# Fitting a minibinder to GDP-mannose pyrophosphatase

This site on GDP-mannose pyrophosphatase posed a mixed chemical problem: leucine, isoleucine and valine side chains lay among polar and charged ones. Covering such a surface means burying nonpolar groups while compensating polar groups for the water they lose.

Target sequence: MNAPEQAFQILLETPFFNVIKRGKYFIVTEEHEVNAAVILARNTEGQYLMVQHYRGAIDQDSLELPRGGRKPNETLLETARRELLEETGYIAQSWSFLGKVHTNTSLIRSSVEVYLAVEAVQVTTQTDGETKGTLVYSEEEMKGLIRAGKITDAHTLSAWAMR

Starting 79-residue minibinder: NKKEVFRAFKEAHAVYKKVRDTVKSIRKKRGKDPEADRLGKEGKDIIDKAVSSMDADKSRIYRKQLLAVYAQAKAHNAQ

Predicted structure:
């Protein structure tokens, strides 16, 4: 059963997100209810594809799974395929949906979808994305990075838990 | 088969790379160039469709479309 739309007040508009007030709740909203795809990708040797991305919000480089936002008229699977190529230079034909993630249920309305890609192969090393390149880790290396606290991105940790 | 899909996609992507490199060359030589930007966006949209579909026949069609964009980019670069 869907609740009827409730009145809200827009408190802040930006090109990327809004802040609204709906009753007692302050909510960050984005253009799409399911706003992005996160790709848990493995190459033909079973190694995981990671990217390093500078994140201005935390003023640090962050080691993360590739992810990106939807374009108009894309399915989330289409988004995932495009973002994997754009961020890593890899493509894959074997894809499955792992689940949905809300990263902060007390604040952020939108969710992301997590996709598994297997037998990924690199078709270019010259990517269109803003990452510093593709890093490849075995499962044991990934476990070690996580145990050492080298990965703090909730999208990445959530996707890893869903593997 | 998966080998055919990958091969067809790689061939389309190779043409896309030529479009991208030509557009970058125009921008480096001339700075702001709306036609180069349009051609670059067109090429990107086509390769995005190719990767989204991951289909050999579609990738061959998209490669032909990319060749047309590349021809326009070369012609523009020659001006």
């Amino acid at each position: 059963m869907n609740a009827p739309e409730q009145a809200f007040q827009i408190l802040l508009e930006t090109p990327f997100f809004n802040v609204i007030k709906r009753g007692k709740y302050f909510i960050v909203t984005e253009e799409h209810e399911v706003n992005a795809a996160v790709i848990l990708a493995r190459n033909t040797e079973g190694q995981y594809l990671m990217v390093q991305h500078y994140r201005g919000a935390i003023d640090q480089d962050s080691l993360e799974l590739p992810r990106g936002g939807r374009k108009p008229n894309e399915t989330l699977l289409e988004t995932a395929r495009r973002e994997l190529l754009e961020e890593t230079g890899y493509i894959a034909q074997s894809w499955s949906f792992l689940g949905k993630v809300h990263t902060n249920t007390s604040l952020i309305r939108s969710s992301v979808e997590v996709y598994l890609a297997v037998e990924a192969v690199q078709v270019t090393t010259q990517t269109d994305g803003e990452t510093k390149g593709t890093l490849v880790y075995s499962e044991e290396e990934m476990k070690g990075l996580i145990r050492a606290g080298k990965i703090t991105d909730a999208h990445t940790l959530s996707a890893w838990a869903m593997r | 088969n998966k080998k055919e899909v990958f091969r067809a996609f790689k061939e389309a992507h190779a043409v896309y790379k030529k479009v991208r490199d030509t557009v970058k060359s125009i921008r480096k030589k001339r700075g702001k160039d709306p036609e180069a930007d349009r051609l670059g966006k067109e090429g990107k949209d086509i390769i995005d469709k190719a990767v989204s579909s991951m289909d050999a026949d579609k990738s061959r069609i998209y490669r032909k479309q990319l060749l047309a964009v590349y021809a326009q980019a070369k012609a523009h670069n020659a001006q």

All structures were computed, and each effect on binding was judged from a model's assessment of the interface rather than measured. Each variant was made from the template, meaning the best design so far.

## F6H/D45H

Binder F6, on helix 1, packed against target I91, Q93 and V121, while D45, on helix 2, grazed target K71. Predicted affinity was lower with F6H/D45H. The variant could not be placed reliably, so contacts offered no explanation.

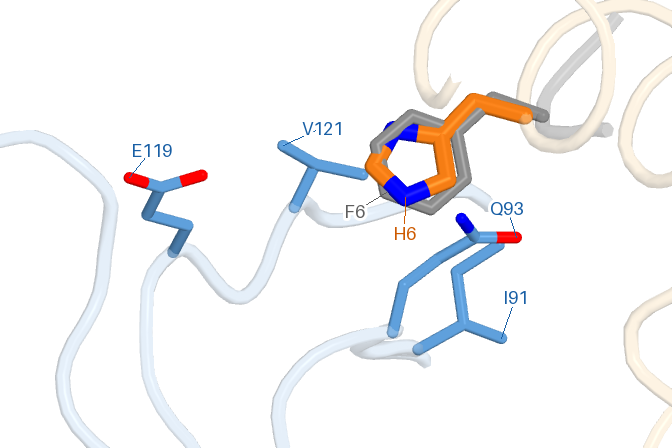
F6H beside target I91, Q93 and V121, with the old side chain gray, the new one orange and target residues blue. The close-ups each come from a single predicted structure, whose polar contacts are dashed; the description keeps to bonds found in a majority of the models.

## F6L

F6L replaced the same ring, which lay against target I91, Q93 and V121. Predicted affinity was much higher, and this variant became the template. Leucine kept the I91 and V121 contacts, and binder V51 also reached I91. A smaller, flexible hydrophobe may have let both helices settle more closely.

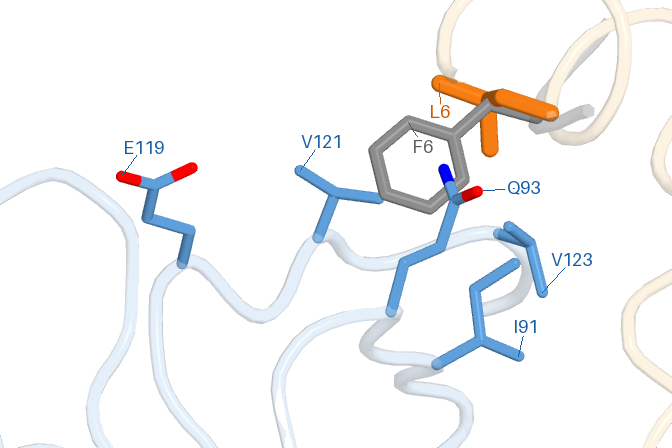
F6L among target I91, Q93, V121 and V123.

## I46T/D48E/S52T

Binder I46 had no stable partner, D48 paired with target K71 and touched R82, and S52 hydrogen-bonded to target E78 and R81. Together, the mutations were expected to hurt. T52 lost the bond to the E78 backbone, and E48 approached target E86, a like charge. Either could have contributed.

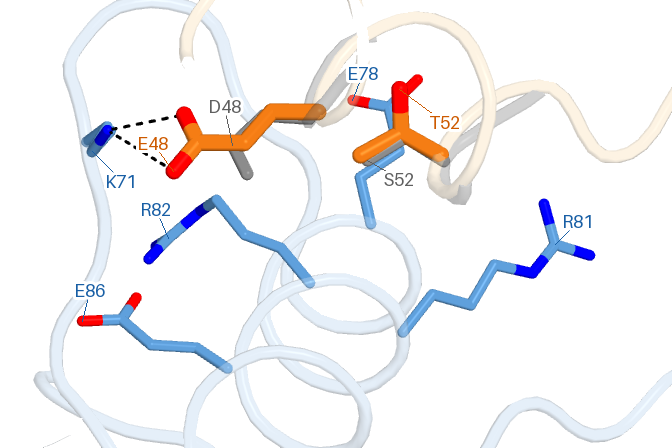
S52T and D48E near target K71, E78, R81 and E86.

## L6E/Y16F

Binder L6 covered target I91 and V121, and Y16 hydrogen-bonded to target D128. L6E/Y16F lowered predicted affinity. E6 no longer touched I91, and F16 lacked the hydroxyl needed for the bond. Both the charge on a nonpolar patch and the missing bond were plausible costs.

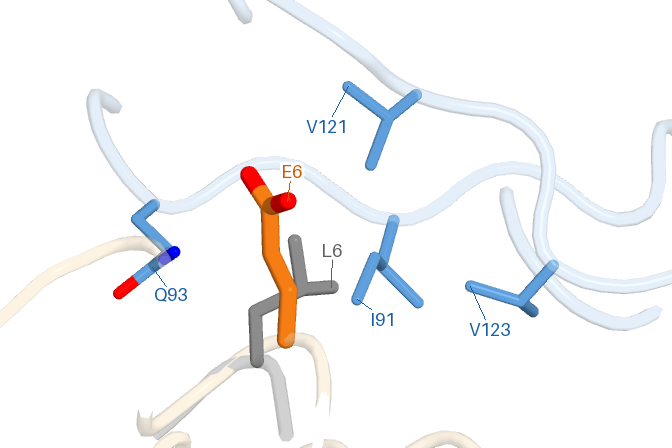
L6E beside target I91 and V121.

## K2L/D45L/S53H

Binder K2 hydrogen-bonded to target Q93 and S94, while D45 and S53 brushed target K71 and R81, respectively. This combination was expected to hurt considerably. No dependable binding arrangement emerged, leaving the cause unresolved.

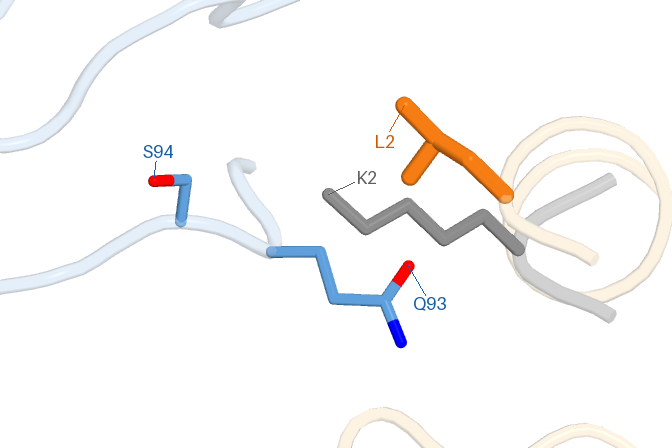
K2L near target Q93 and S94.

## V15A/I47M

Neither V15 nor I47 of the binder touched the target consistently. With both mutated, predicted affinity was much lower. The replacements made no stable contacts either, but binder V51 lost target L85, among other shifts. Altered packing within the binder may have disturbed the interface indirectly.

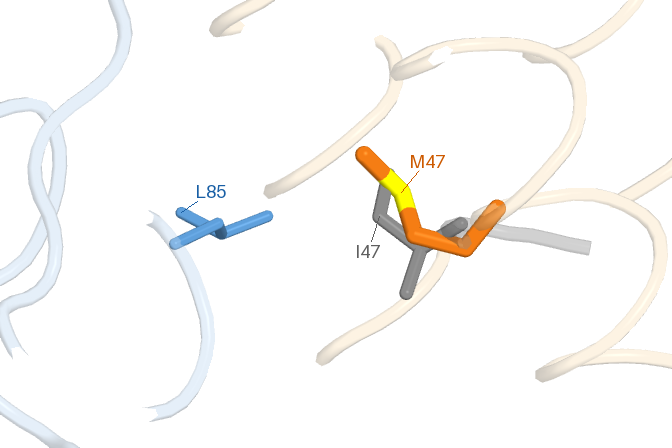
I47M shown with target L85.

## K17D

Binder K17, on helix 1, hydrogen-bonded to target Q126. Reversing its charge left predicted affinity about the same, and the template was retained. D17 only skimmed target T124, suggesting that the original bond was dispensable.

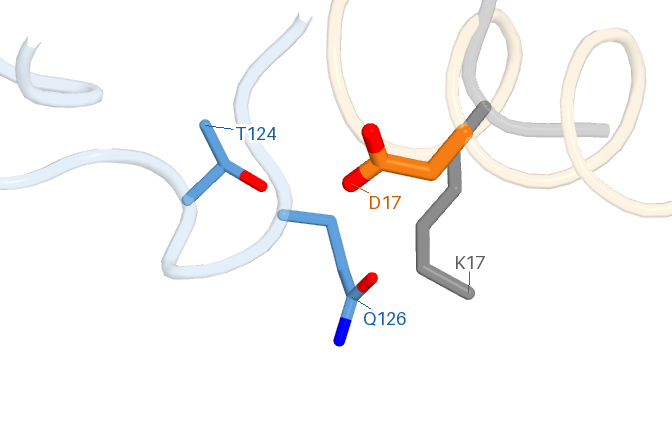
K17D beside target T124 and Q126.

## F9L/K10M/R20G

Binder F9 contacted target I91 and V123, K10 also met V123, and R20 bonded to target Q126 and D128. Predicted affinity was far lower for the triple mutant, which had no trustworthy placement. Glycine removed a salt-bridging side chain and may have loosened helix 1, but its effect was not isolated.

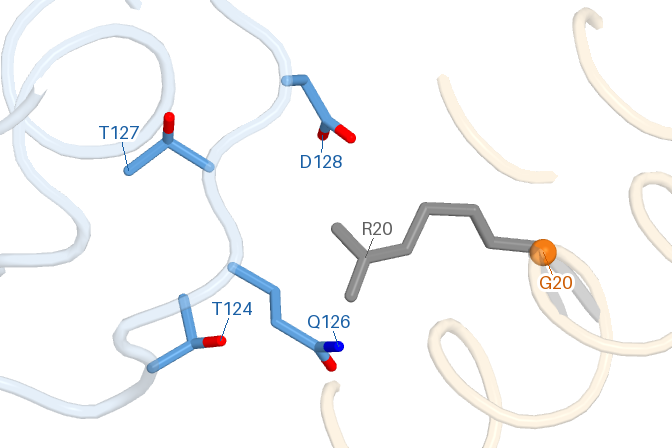
R20G near target Q126 and D128, with the variant laid onto the template's pose.

## D21N/S52G/S53A

Binder D21 lacked a regular partner, S52 bonded to target E78 and R81, and S53 grazed R81. These mutations were expected to help, and all were carried into the template. G52 gave up E78, but the backbones of both G52 and A53 hydrogen-bonded to R81. That added backbone bond may have outweighed the losses, although N21, still without a partner, could have acted indirectly.

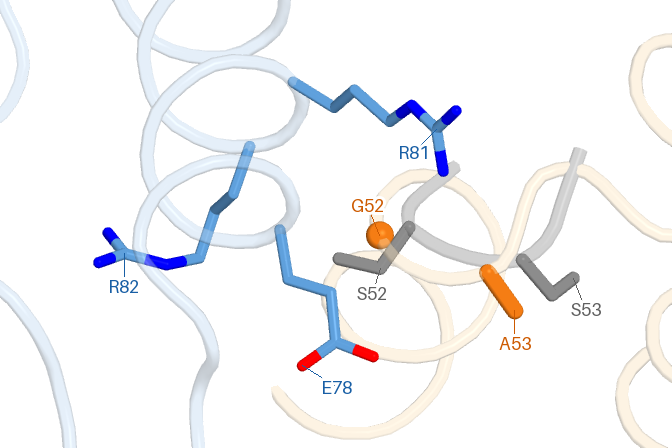
S52G and S53A beside target E78, R81 and R82.

## K2L/K17E/G52L

In this template, binder K2 bonded to target Q93, K17 brushed target V123 and T124, and G52 bonded to target R81. The three mutations made predicted affinity much lower. E17 gained hydrogen bonds to target T124 and Q126, but both leucines lost their backbone bonds, and binder V51 left target R81 and R82. Those losses probably dominated.

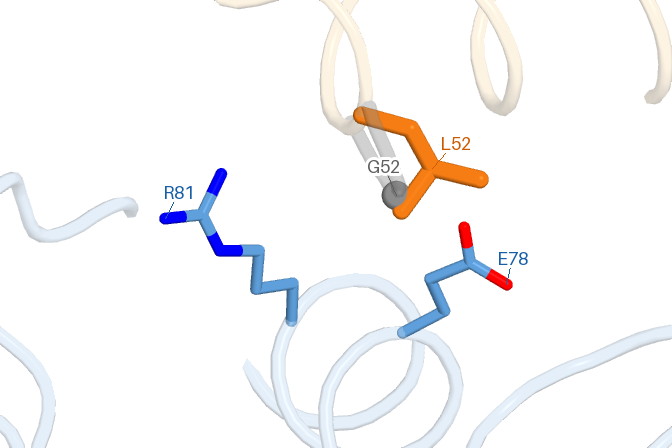
G52L next to target E78 and R81.

## H13F/V51E/M54E

Binder H13 lay against target L85, V123 and T124, V51 against target R81, R82 and L85, and loop residue M54 against target R81 and Q93. Replacing all three was expected to hurt badly. The modelled complex was too uncertain to read, though putting a charge beside nonpolar L85 was one plausible penalty.

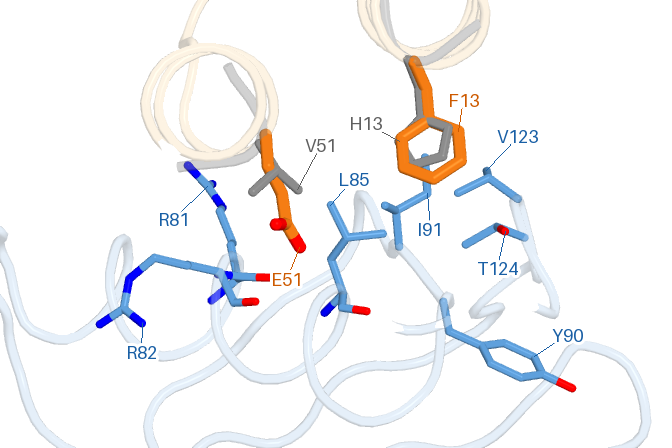
V51E and H13F around target R81, L85 and V123, with the variant overlaid on the template's pose.

## K17D/G52K

Binder K17 lightly touched target V123 and T124, and G52 offered only a backbone bond to target R81. Predicted affinity was higher with K17D/G52K, which became the template. K52 preserved that bond, lay along target E78 and R82, and formed a salt bridge with target E74, while D17 hydrogen-bonded to T124. Since K17D alone had been neutral, lysine seemed the likelier contributor despite nearby positive R82, though that earlier comparison used a different template.

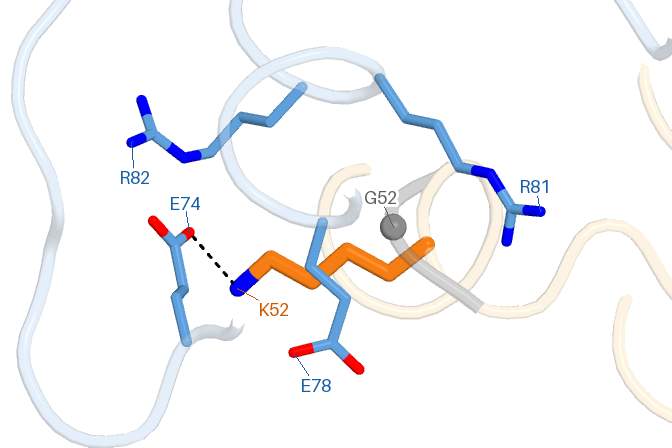
G52K among target E74, E78, R81 and R82.

## H13Y

Binder H13 nestled against target L85, V123 and T124. Tyrosine there was expected to hurt greatly. It kept the same partners, so local contacts did not explain the result. Binder K2, D48 and K52 each lost an interaction, hinting that the larger ring shifted the binder.

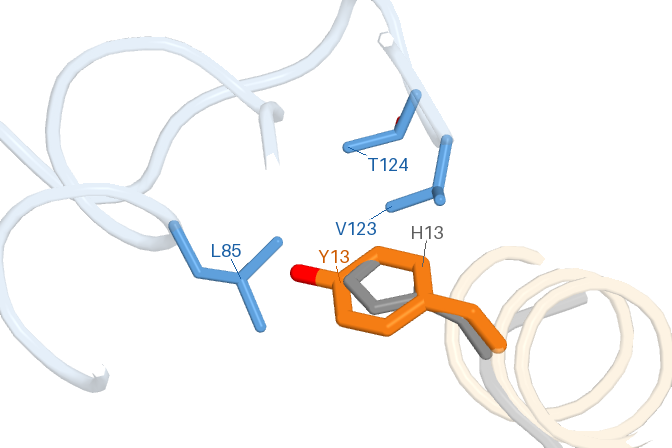
H13Y beside target L85, V123 and T124.

## L6V/K10R/D17P

Binder L6 touched target I91 and V121, K10 touched target V123, and D17 bonded to target T124. Predicted affinity dropped steeply with these mutations. R10 gained a bond to the backbone of target Q122, but V6 lost I91 and P17 lost the T124 bond. Valine may have been too short, and proline may have distorted helix 1.

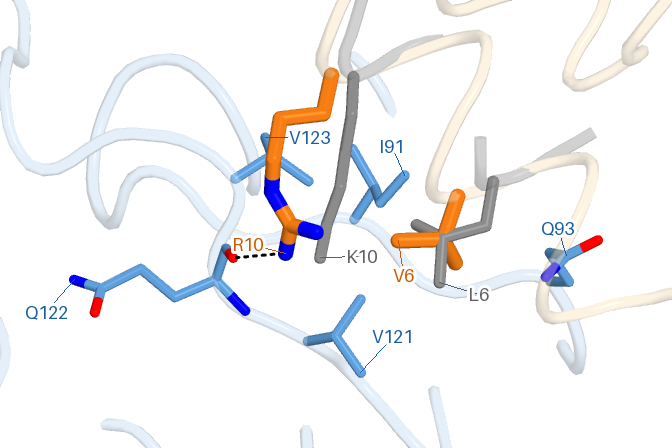
L6V and K10R near target I91, V121, Q122 and V123.

## R20G/D48S/K52A

Binder R20, D48 and K52 formed salt bridges with target D128, K71 and E74, respectively. Removing these charges was expected to hurt severely. All those bridges vanished, although S48 and A52 retained some packing. Charge pairing probably mattered, but individual contributions could not be separated.

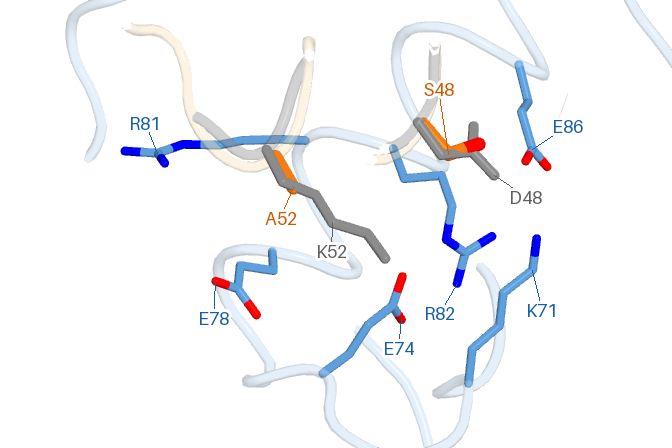
K52A and D48S with target K71, E74, E78 and R82.

## K10N

Binder K10 rested on target V123. Predicted affinity was much lower with asparagine, and the variant's position on the target was uncertain. Lysine's long hydrocarbon stem may have supplied packing that a short polar amide could not.

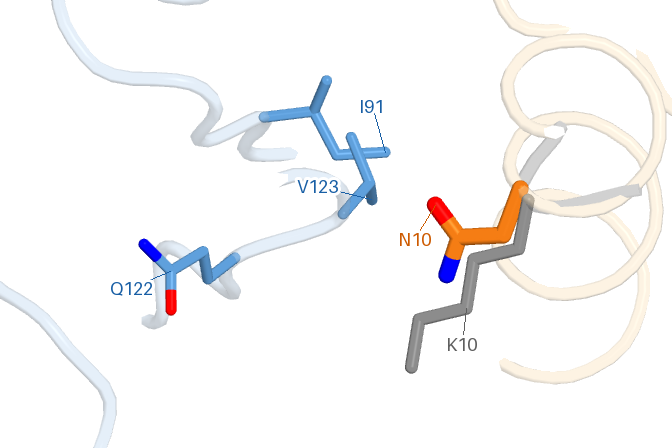
K10N near target Q122 and V123, with the variant superimposed on the template's pose.

## D48E

Binder D48 paired with target K71 and leaned on R82. Lengthening it left predicted affinity essentially unchanged, so the template stayed. E48 kept both interactions while nearing target E86. This tolerance suggested that the earlier I46T/D48E/S52T penalty involved the threonines, although the templates differed.

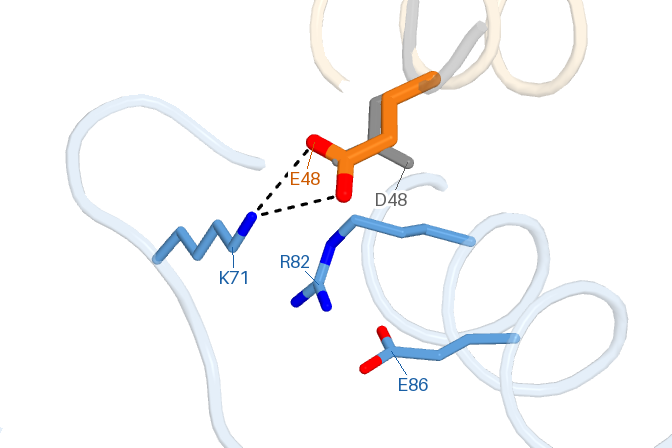
D48E beside target K71, R82 and E86.

## The resulting design and the target's preferences

The best design was the K17D/G52K variant, which differed from the start by F6L/K17D/D21N/S52K/S53A and had much higher predicted affinity, with a confidently modelled interface.

Final sequence: NKKEVLRAFKEAHAVYDKVRNTVKSIRKKRGKDPEADRLGKEGKDIIDKAVKAMDADKSRIYRKQLLAVYAQAKAHNAQ

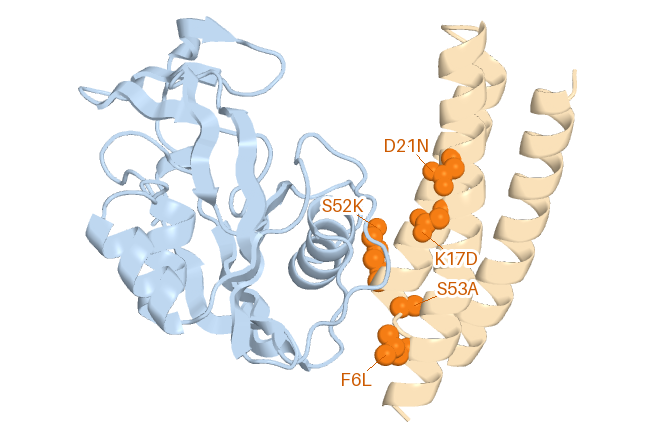
The final complex, with the target pale blue, the binder pale orange and side chains that differ from the start as orange spheres.

The predictions favored closely fitted packing over target L85, I91, V121 and V123. Single mutations gave the clearest evidence: leucine over phenylalanine at binder position 6, lysine over asparagine at 10, and histidine over tyrosine at 13. Hydrophobic binder residues F9, V51 and M54 completed this surface, though they were changed only in combinations.

Around it, the favored design matched charges, pairing binder R20, K44, D48 and K52 with target D128, E86, K71 and E74, respectively. It also kept hydrogen bonds from binder Y16 to target D128 and from the backbone at binder position 52 to target R81. Binder position 48 accepted either acid, and 17 tolerated either charge. The predictions disfavored variants that put acids on the nonpolar patch, stripped salt bridges, placed glycine or proline in helix 1, or altered binder V15 and I47, although each of these warnings rested on combined mutations.